# Fitting a minibinder to S-adenosylhomocysteine hydrolase

Let's begin with the surface our binder covers: a patch of short strands and loops, where hydrophobic side chains lie among glutamates and exposed backbone groups. It belongs to our target, S-adenosylhomocysteine hydrolase from Gammaproteobacteria.

Here is the target, possibly a single domain of the protein: MKTTYENSLKYKILNRIKNIPGNVVLHSDFENLGSYRQISRVLNIFLKEGRLAKISFGIYAKAELSEYIGETVLKTSFSIVAKEALNRLSVEWDLTAAQKNYNEGKTTQIPVHPSVRLKSRCRREFSFGNLSLRYENNIYAR

And here is our starting minibinder, 64 residues long: MSKKTKKFIKKIEEKGSENFKPGEPDKKFEKGLTPEEKKIARDIYQKAGSKKELRKLAKELLKQ

Computed backbone of the complex, before any changes:
Amino acid sequence: MKTTYENSLKYKILNRIKNIPGNVVLHSDFENLGSYRQISRVLNIFLKEGRLAKISFGIYAKAELSEYIGETVLKTSFSIVAKEALNRLSVEWDLTAAQKNYNEGKTTQIPVHPSVRLKSRCRREFSFGNLSLRYENNIYAR
Amino acid sequence: MSKKTKKFIKKIEEKGSENFKPGEPDKKFEKGLTPEEKKIARDIYQKAGSKKELRKLAKELLKQ
Repeated sequence: MKTTYENSLKYKILNRIKNIPGNVVLHSDFENLGSYRQISRVLNIFLKEGRLAKISFGIYAKAELSEYIGETVLKTSFSIVAKEALNRLSVEWDLTAAQKNYNEGKTTQIPVHPSVRLKSRCRREFSFGNLSLRYENNIYAR
Repeated sequence: MSKKTKKFIKKIEEKGSENFKPGEPDKKFEKGLTPEEKKIARDIYQKAGSKKELRKLAKELLKQ
């Protein structure tokens, strides 16, 4: 089913993924390597193989197939990955009030849900499995 | 899977993480873990949405 050109494109994309710093991979990171459709086909192969996980439209995270649970898992925490994605999109964000209060010793309650306070406009939704990024009551998320 | 790793998984099953946070074991939890233990924690913490689910996944791993 694979062509020689598709195998070459697959190698080029895989090599670029290895050289991208951090955990976030954008569809646009490969736009100079082939057509949009050809790139999408290769990225879908990597999703099926567990090399990537889709966390938003056109936005992926480096991943692997877990030898323990047999499912695709992110290589680091979803909160870290989601924050990296915001940075890649040049979206400004800050710690939530809950996180600041915990960091300052005003509470012993650890904030458990992945969340940020937006400081610039973003309507993107980020998710992986049961995890999603929440935006603390912020007009920028609208 | 080694005896040490099974002991670690059993500890998760019995007590869960005191500082359970879905999708992210904190740095205090990871202190002193082997590379294998860190991978197991990463994987089950990503899957579990609660301490109950975390203990269930740990129990399932011990059956293997």

Every structure and outcome here is computed, and none is confirmed by experiment. Each step mutates the working design, our best binder so far, and we keep mutations only when they improve on it.

## 1. p.Asp43Phe/p.Leu61Met

In the binder's second helix, Asp43 hydrogen-bonds to target Ser66 and touches target Val73. In the third, Leu61 rests on target Tyr68. Mutating both leaves the predicted hold far looser, and no reliable pose emerges. Losing the hydrogen bond may matter, but we cannot separate the mutations.

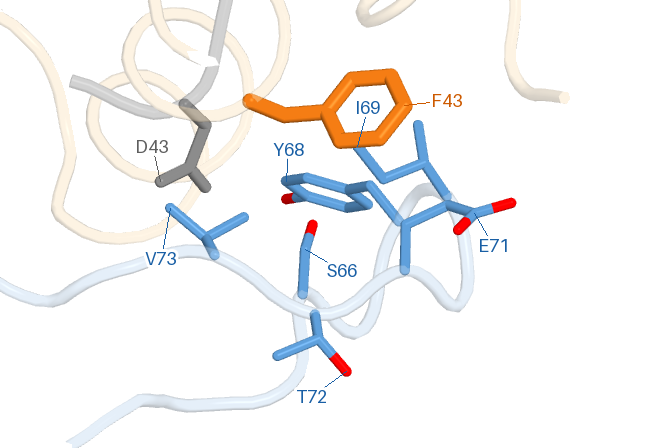
Here is p.Asp43Phe near target Ser66 and Val73, with the old side chain gray, the new one orange and target residues blue. Throughout, dashed lines are the polar contacts of just the one model drawn; the text follows the consensus of the predictions, so the two can differ.

## 2. p.Glu24Gln/p.Lys47Arg

Glu24, in a binder loop, touches target Ser77. Lys47, in the second helix, lies against target Ile69 and forms a salt bridge with target Glu71. For this variant, predicted binding deteriorates sharply. The binder has no dependable placement, so contacts cannot tell us why.

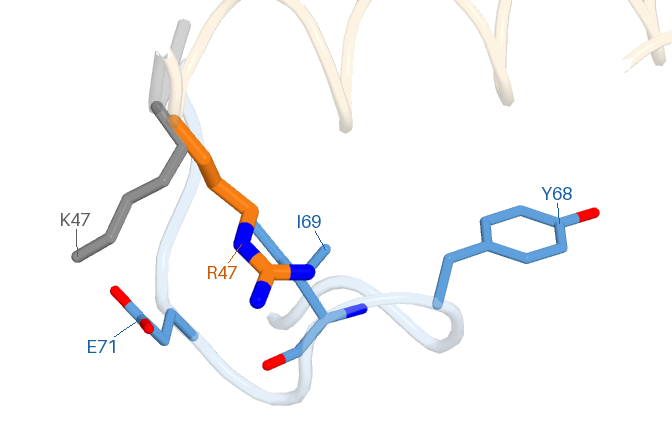
The p.Lys47Arg mutation, laid onto the earlier design's pose, near target Ile69 and Glu71.

## 3. p.Lys47Arg

Now we change only Lys47, the partner of target Glu71. With arginine, the binder is predicted to rank alongside the working design. Arg47 keeps the salt bridge and reaches the target's Thr72 backbone, Val73 and Phe128. Preserving the charge seems sufficient, which points to p.Glu24Gln, alone or in combination, as the trouble in step 2.

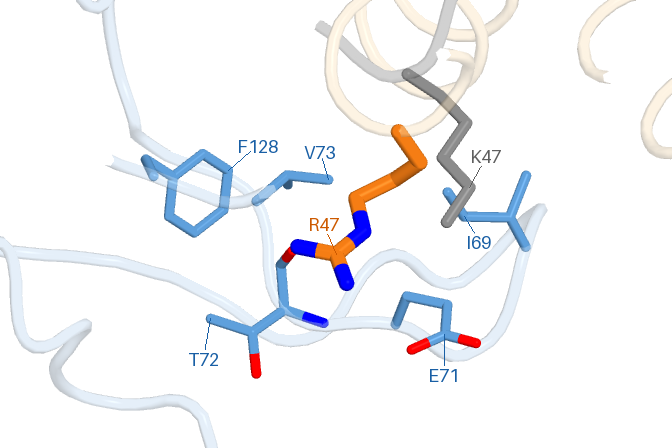
The p.Lys47Arg mutation beside target Glu71, Thr72, Val73 and Phe128.

## 4. p.Ile40Ser/p.Gln46Val

Both positions lie in the second helix. Ile40 leans on target Tyr68, while Gln46 touches target Val73 and hydrogen-bonds to the backbone of target Leu74. The pair leaves the modelled hold much looser, with no trustworthy pose. Either could be responsible: serine offers little hydrophobic surface, and valine's side chain cannot hydrogen-bond.

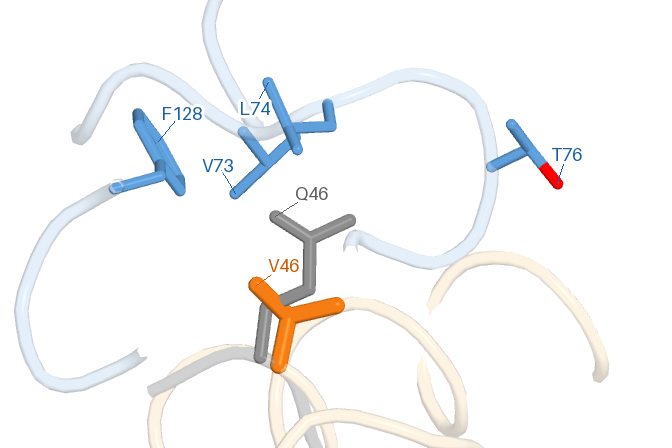
The p.Gln46Val mutation, laid onto the earlier design's pose, near target Val73 and Leu74.

## 5. p.Lys47Tyr

What if a neutral aromatic replaces the lysine that pairs with target Glu71? Predicted binding persists about unchanged. Tyr47 loses the salt bridge, but lies against the target's Ile69, Glu71, Val73 and Phe128 and hydrogen-bonds to its Thr72 backbone. Binder Gln46 also reaches target Phe128. These gains plausibly offset the missing charge.

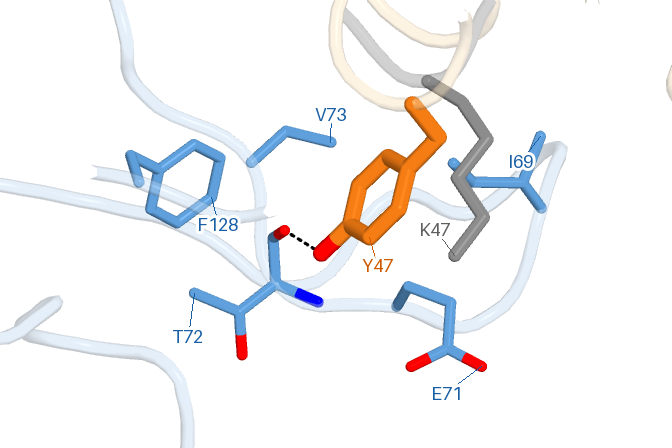
The p.Lys47Tyr mutation among target Ile69, Glu71, Thr72 and Phe128.

## 6. p.Ala48Val

Ala48 sits in the loop after the second helix, with no lasting target contact. With valine, the binder is expected to rank above the working design, so we keep it. Val48 only grazes target Asn130, which explains little. Perhaps its branched side chain steadies the loop.

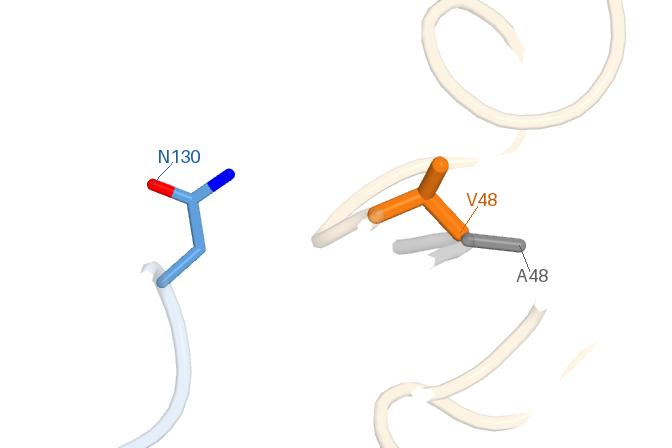
The p.Ala48Val mutation near target Asn130.

## 7. p.Lys39Ile/p.Gln46Phe

Back in the second helix, Lys39 forms a salt bridge with target Glu64 and touches target Tyr68, while Gln46 bonds to the target's Leu74 backbone. These mutations leave the computed hold far looser, and the pose is uncertain. Both remove polar interactions that added hydrophobic bulk apparently cannot replace.

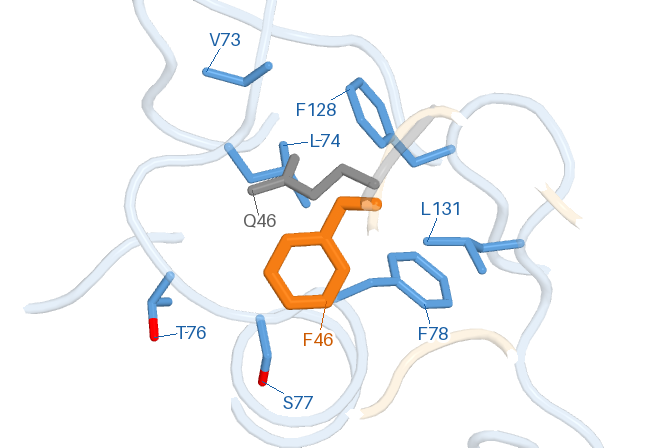
The p.Gln46Phe mutation, laid onto the earlier design's pose, near target Val73, Leu74 and Phe128.

## 8. p.Glu24Asn/p.Glu53Asp

Loop residue Glu24 now just brushes target Ser77, and Glu53, in the third helix, hydrogen-bonds to target Asn130. For this variant, modelled binding deteriorates. Asn24 keeps its light touch, but Asp53 loses the hydrogen bond, possibly because it is one carbon shorter. A hydrogen bond from binder Glu36 to target Tyr68 also disappears.

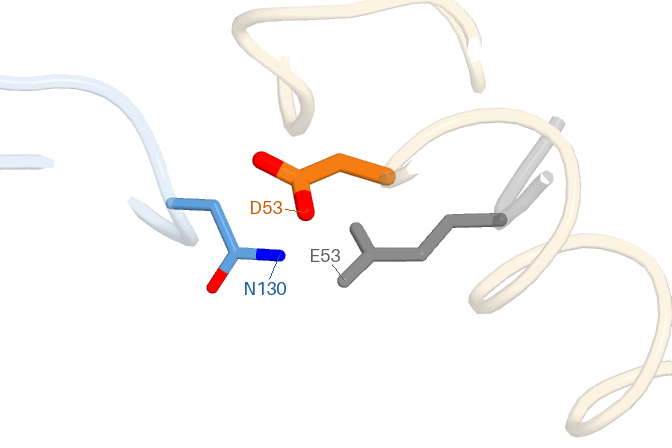
The p.Glu53Asp mutation beside target Asn130.

## 9. p.Pro22Ala/p.Lys38Gln

Loop residue Pro22 rests against target Val112, while Lys38, in the second helix, has no regular target partner. With both mutations, the binder is predicted to rank above the working design and replaces it.

Ala22 still touches target Val112 and adds a backbone-to-backbone hydrogen bond with it. Binder Phe20 takes over from binder Lys21 against that valine, and binder Asp26 meets target Ile110. Alanine has the backbone NH that proline lacks, an appealing explanation, although Gln38 could contribute without steadily touching the target.

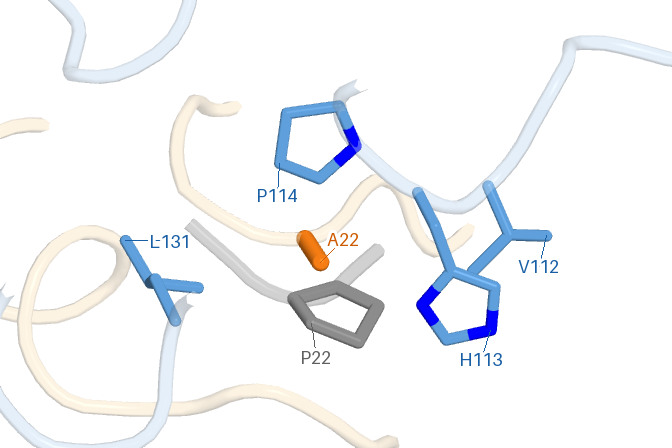
The p.Pro22Ala mutation near target Val112, His113 and Pro114.

## 10. p.Thr5Phe/p.Ala22Val

Thr5, in the first helix, skims target Tyr68, and Ala22 makes that backbone bond to target Val112. This pair leaves the predicted hold much looser. Phe5 finds no stable contact. Val22 loses the bond and only brushes the target's Val112, His113, Pro114 and Leu131, while binder Phe20 and Leu61 lose contacts too. Valine may be too bulky to let the backbones meet.

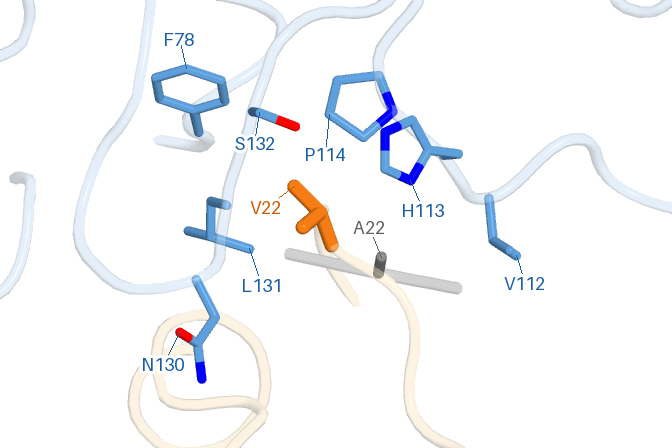
The p.Ala22Val mutation near target Val112, His113, Pro114 and Leu131.

## 11. p.Glu36Ala/p.Lys47Leu

In the second helix, Glu36 touches target Tyr68, and Lys47 now bonds to both the target's Glu71 and its Thr72 backbone. For this variant, computed binding deteriorates severely, leaving no credible pose. Leucine can make neither bond and alanine has less reach, so both may contribute.

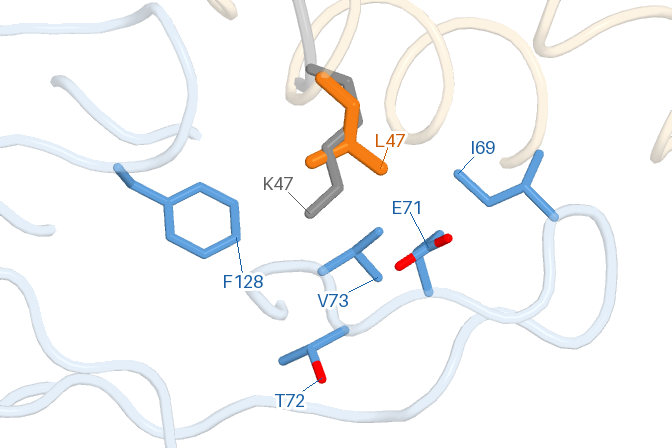
The p.Lys47Leu mutation near target Ile69, Glu71 and Thr72.

## 12. p.Val48Leu

Loop residue Val48 at this point lightly touches target Leu131. With leucine, the binder is expected to rank far below the working design. Leu48 has no persistent target contact, and binder Leu61 parts from target Ile69. Since valine beats both alanine and leucine, this position may shape the binder itself through a close fit.

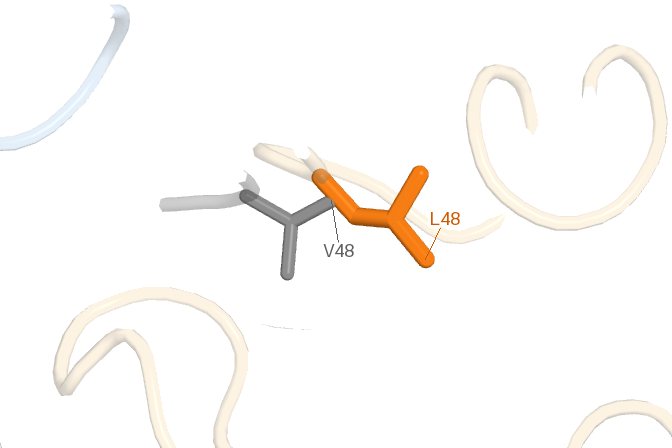
The p.Val48Leu mutation, with no target residue close enough to draw.

## 13. p.Glu36Val/p.Asp43Val

Two acids in the second helix change together: Glu36, against target Tyr68, and Asp43, bonded to target Ser66. The valines leave the modelled hold far looser, with no convincing placement. As in step 1, a nonpolar residue 43 cannot bond to the serine, which may be part of the cost.

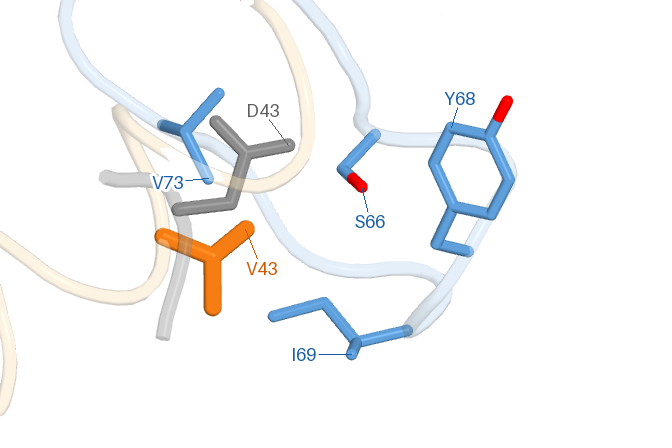
The p.Asp43Val mutation near target Ser66, Tyr68 and Val73.

## 14. p.Phe20Asp/p.Asp43Glu

Loop residue Phe20 lies on target Val112, and Asp43 bonds to target Ser66. For this variant, predicted binding deteriorates steeply, and the pose is unresolved. Glutamate may be too long at position 43, or a charge at position 20 may suit the target's valine poorly.

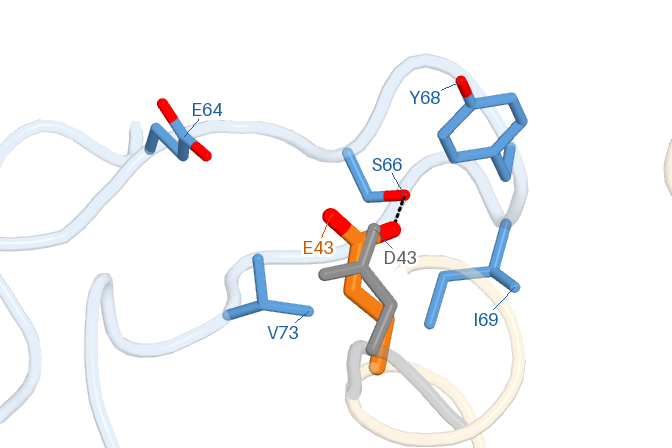
The p.Asp43Glu mutation near target Glu64, Ser66 and Val73.

## 15. p.Asp26Met

Asp26, in a binder loop, sits against target Ile110. With methionine, the binder is predicted to rank far below the working design. Without a reliable pose, contacts offer no explanation. A long, nonpolar side chain might disturb the loop's shape, even beside a hydrophobic partner.

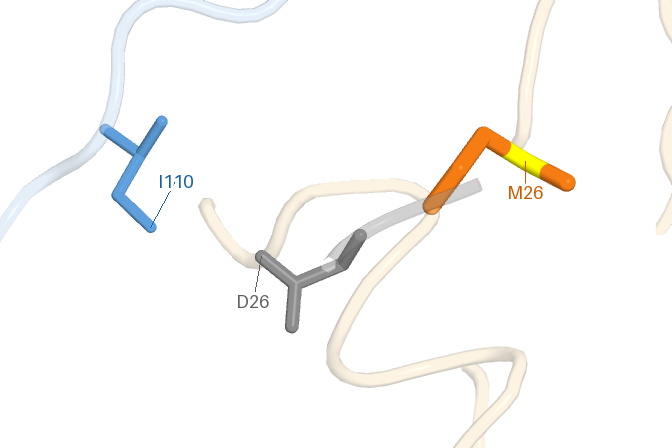
The p.Asp26Met mutation beside target Ile110.

## 16. p.Asp26Ser/p.Gly49Ser

We again change Asp26, against target Ile110, along with loop residue Gly49, which grazes the target's His113, Asn130 and Leu131. The two serines leave the predicted hold tighter, and both join the working design. Ser26 only brushes target Ile110, while Ser49 settles against target Asn130. Small polar side chains may suit both loops, though we cannot divide the credit.

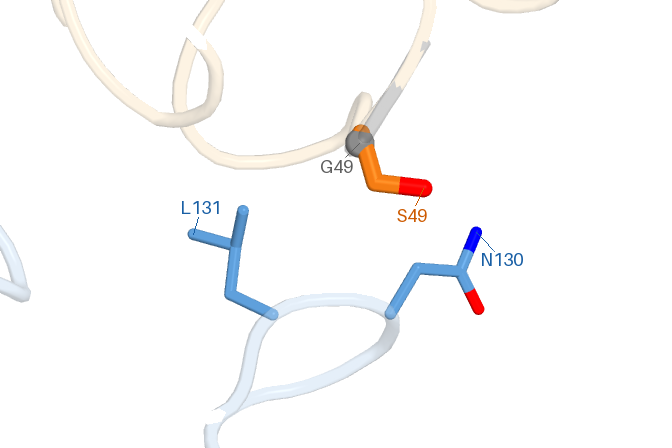
The p.Gly49Ser mutation near target Asn130 and Leu131.

## 17. p.Glu13Ala/p.Lys47Leu

Glu13, in the first helix, has no lasting target contact, while Lys47 bonds to the target's Glu71 and Thr72 backbone. For this variant, modelled binding deteriorates greatly.

Ala13 makes no steady contact either. Leu47 touches the target's Ile69, Glu71 and Val73 but makes neither bond. Binder Asp43 ends up near the like charge of target Glu64, and binder Asn19 and Phe20 lose their contacts. Lysine, arginine and tyrosine each make a polar interaction at position 47, so leucine is our likelier suspect, though it is never tested alone.

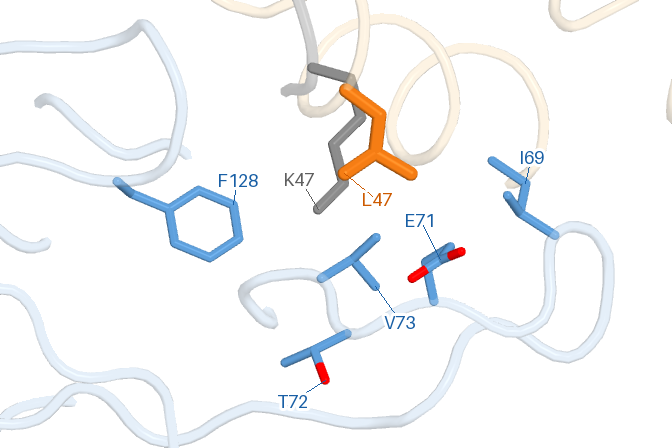
The p.Lys47Leu mutation among target Ile69, Glu71, Thr72 and Val73.

## What this target wants

Our best design comes from step 16 and carries p.Pro22Ala/p.Asp26Ser/p.Lys38Gln/p.Ala48Val/p.Gly49Ser. It is predicted to bind far better than the start, with a confidently modelled interface.

Here is its sequence: MSKKTKKFIKKIEEKGSENFKAGEPSKKFEKGLTPEEQKIARDIYQKVSSKKELRKLAKELLKQ

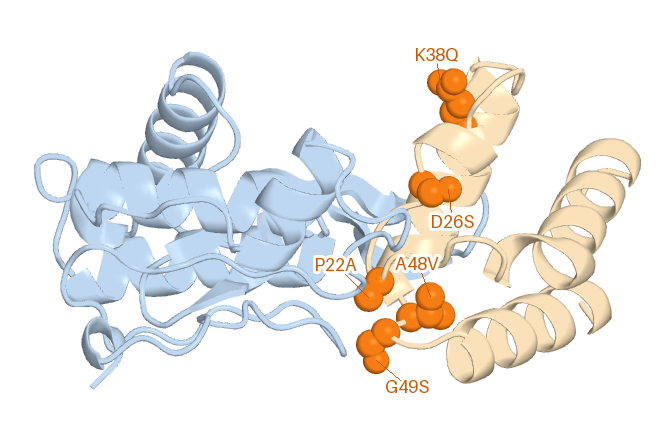
The whole final complex, with the target pale blue, the binder pale orange and side chains that differ from the start as orange spheres.

The predictions favor a second helix that combines packing with polar bonds. Binder Glu36, Lys39 and Ile40 gather around target Tyr68, with Lys39 also pairing with target Glu64. Binder Asp43 bonds to target Ser66, and binder Gln46 to the target's Leu74 backbone. Position 47 accepts lysine, arginine or tyrosine, each able to bond to target Glu71 or the target's Thr72 backbone.

Around that helix, they favor binder Phe20 and a small Ala22 against target Val112, valine at 48, and serines at 26 and 49. In the third helix, Glu53 reaches target Asn130 and Leu61 rests on target Ile69.

They disfavor methionine at 26 and leucine at 48. With less certainty, because those mutations come in pairs, they also argue against adding bulk at 22, shortening Glu53, or trading the second helix's polar contacts for purely hydrophobic ones.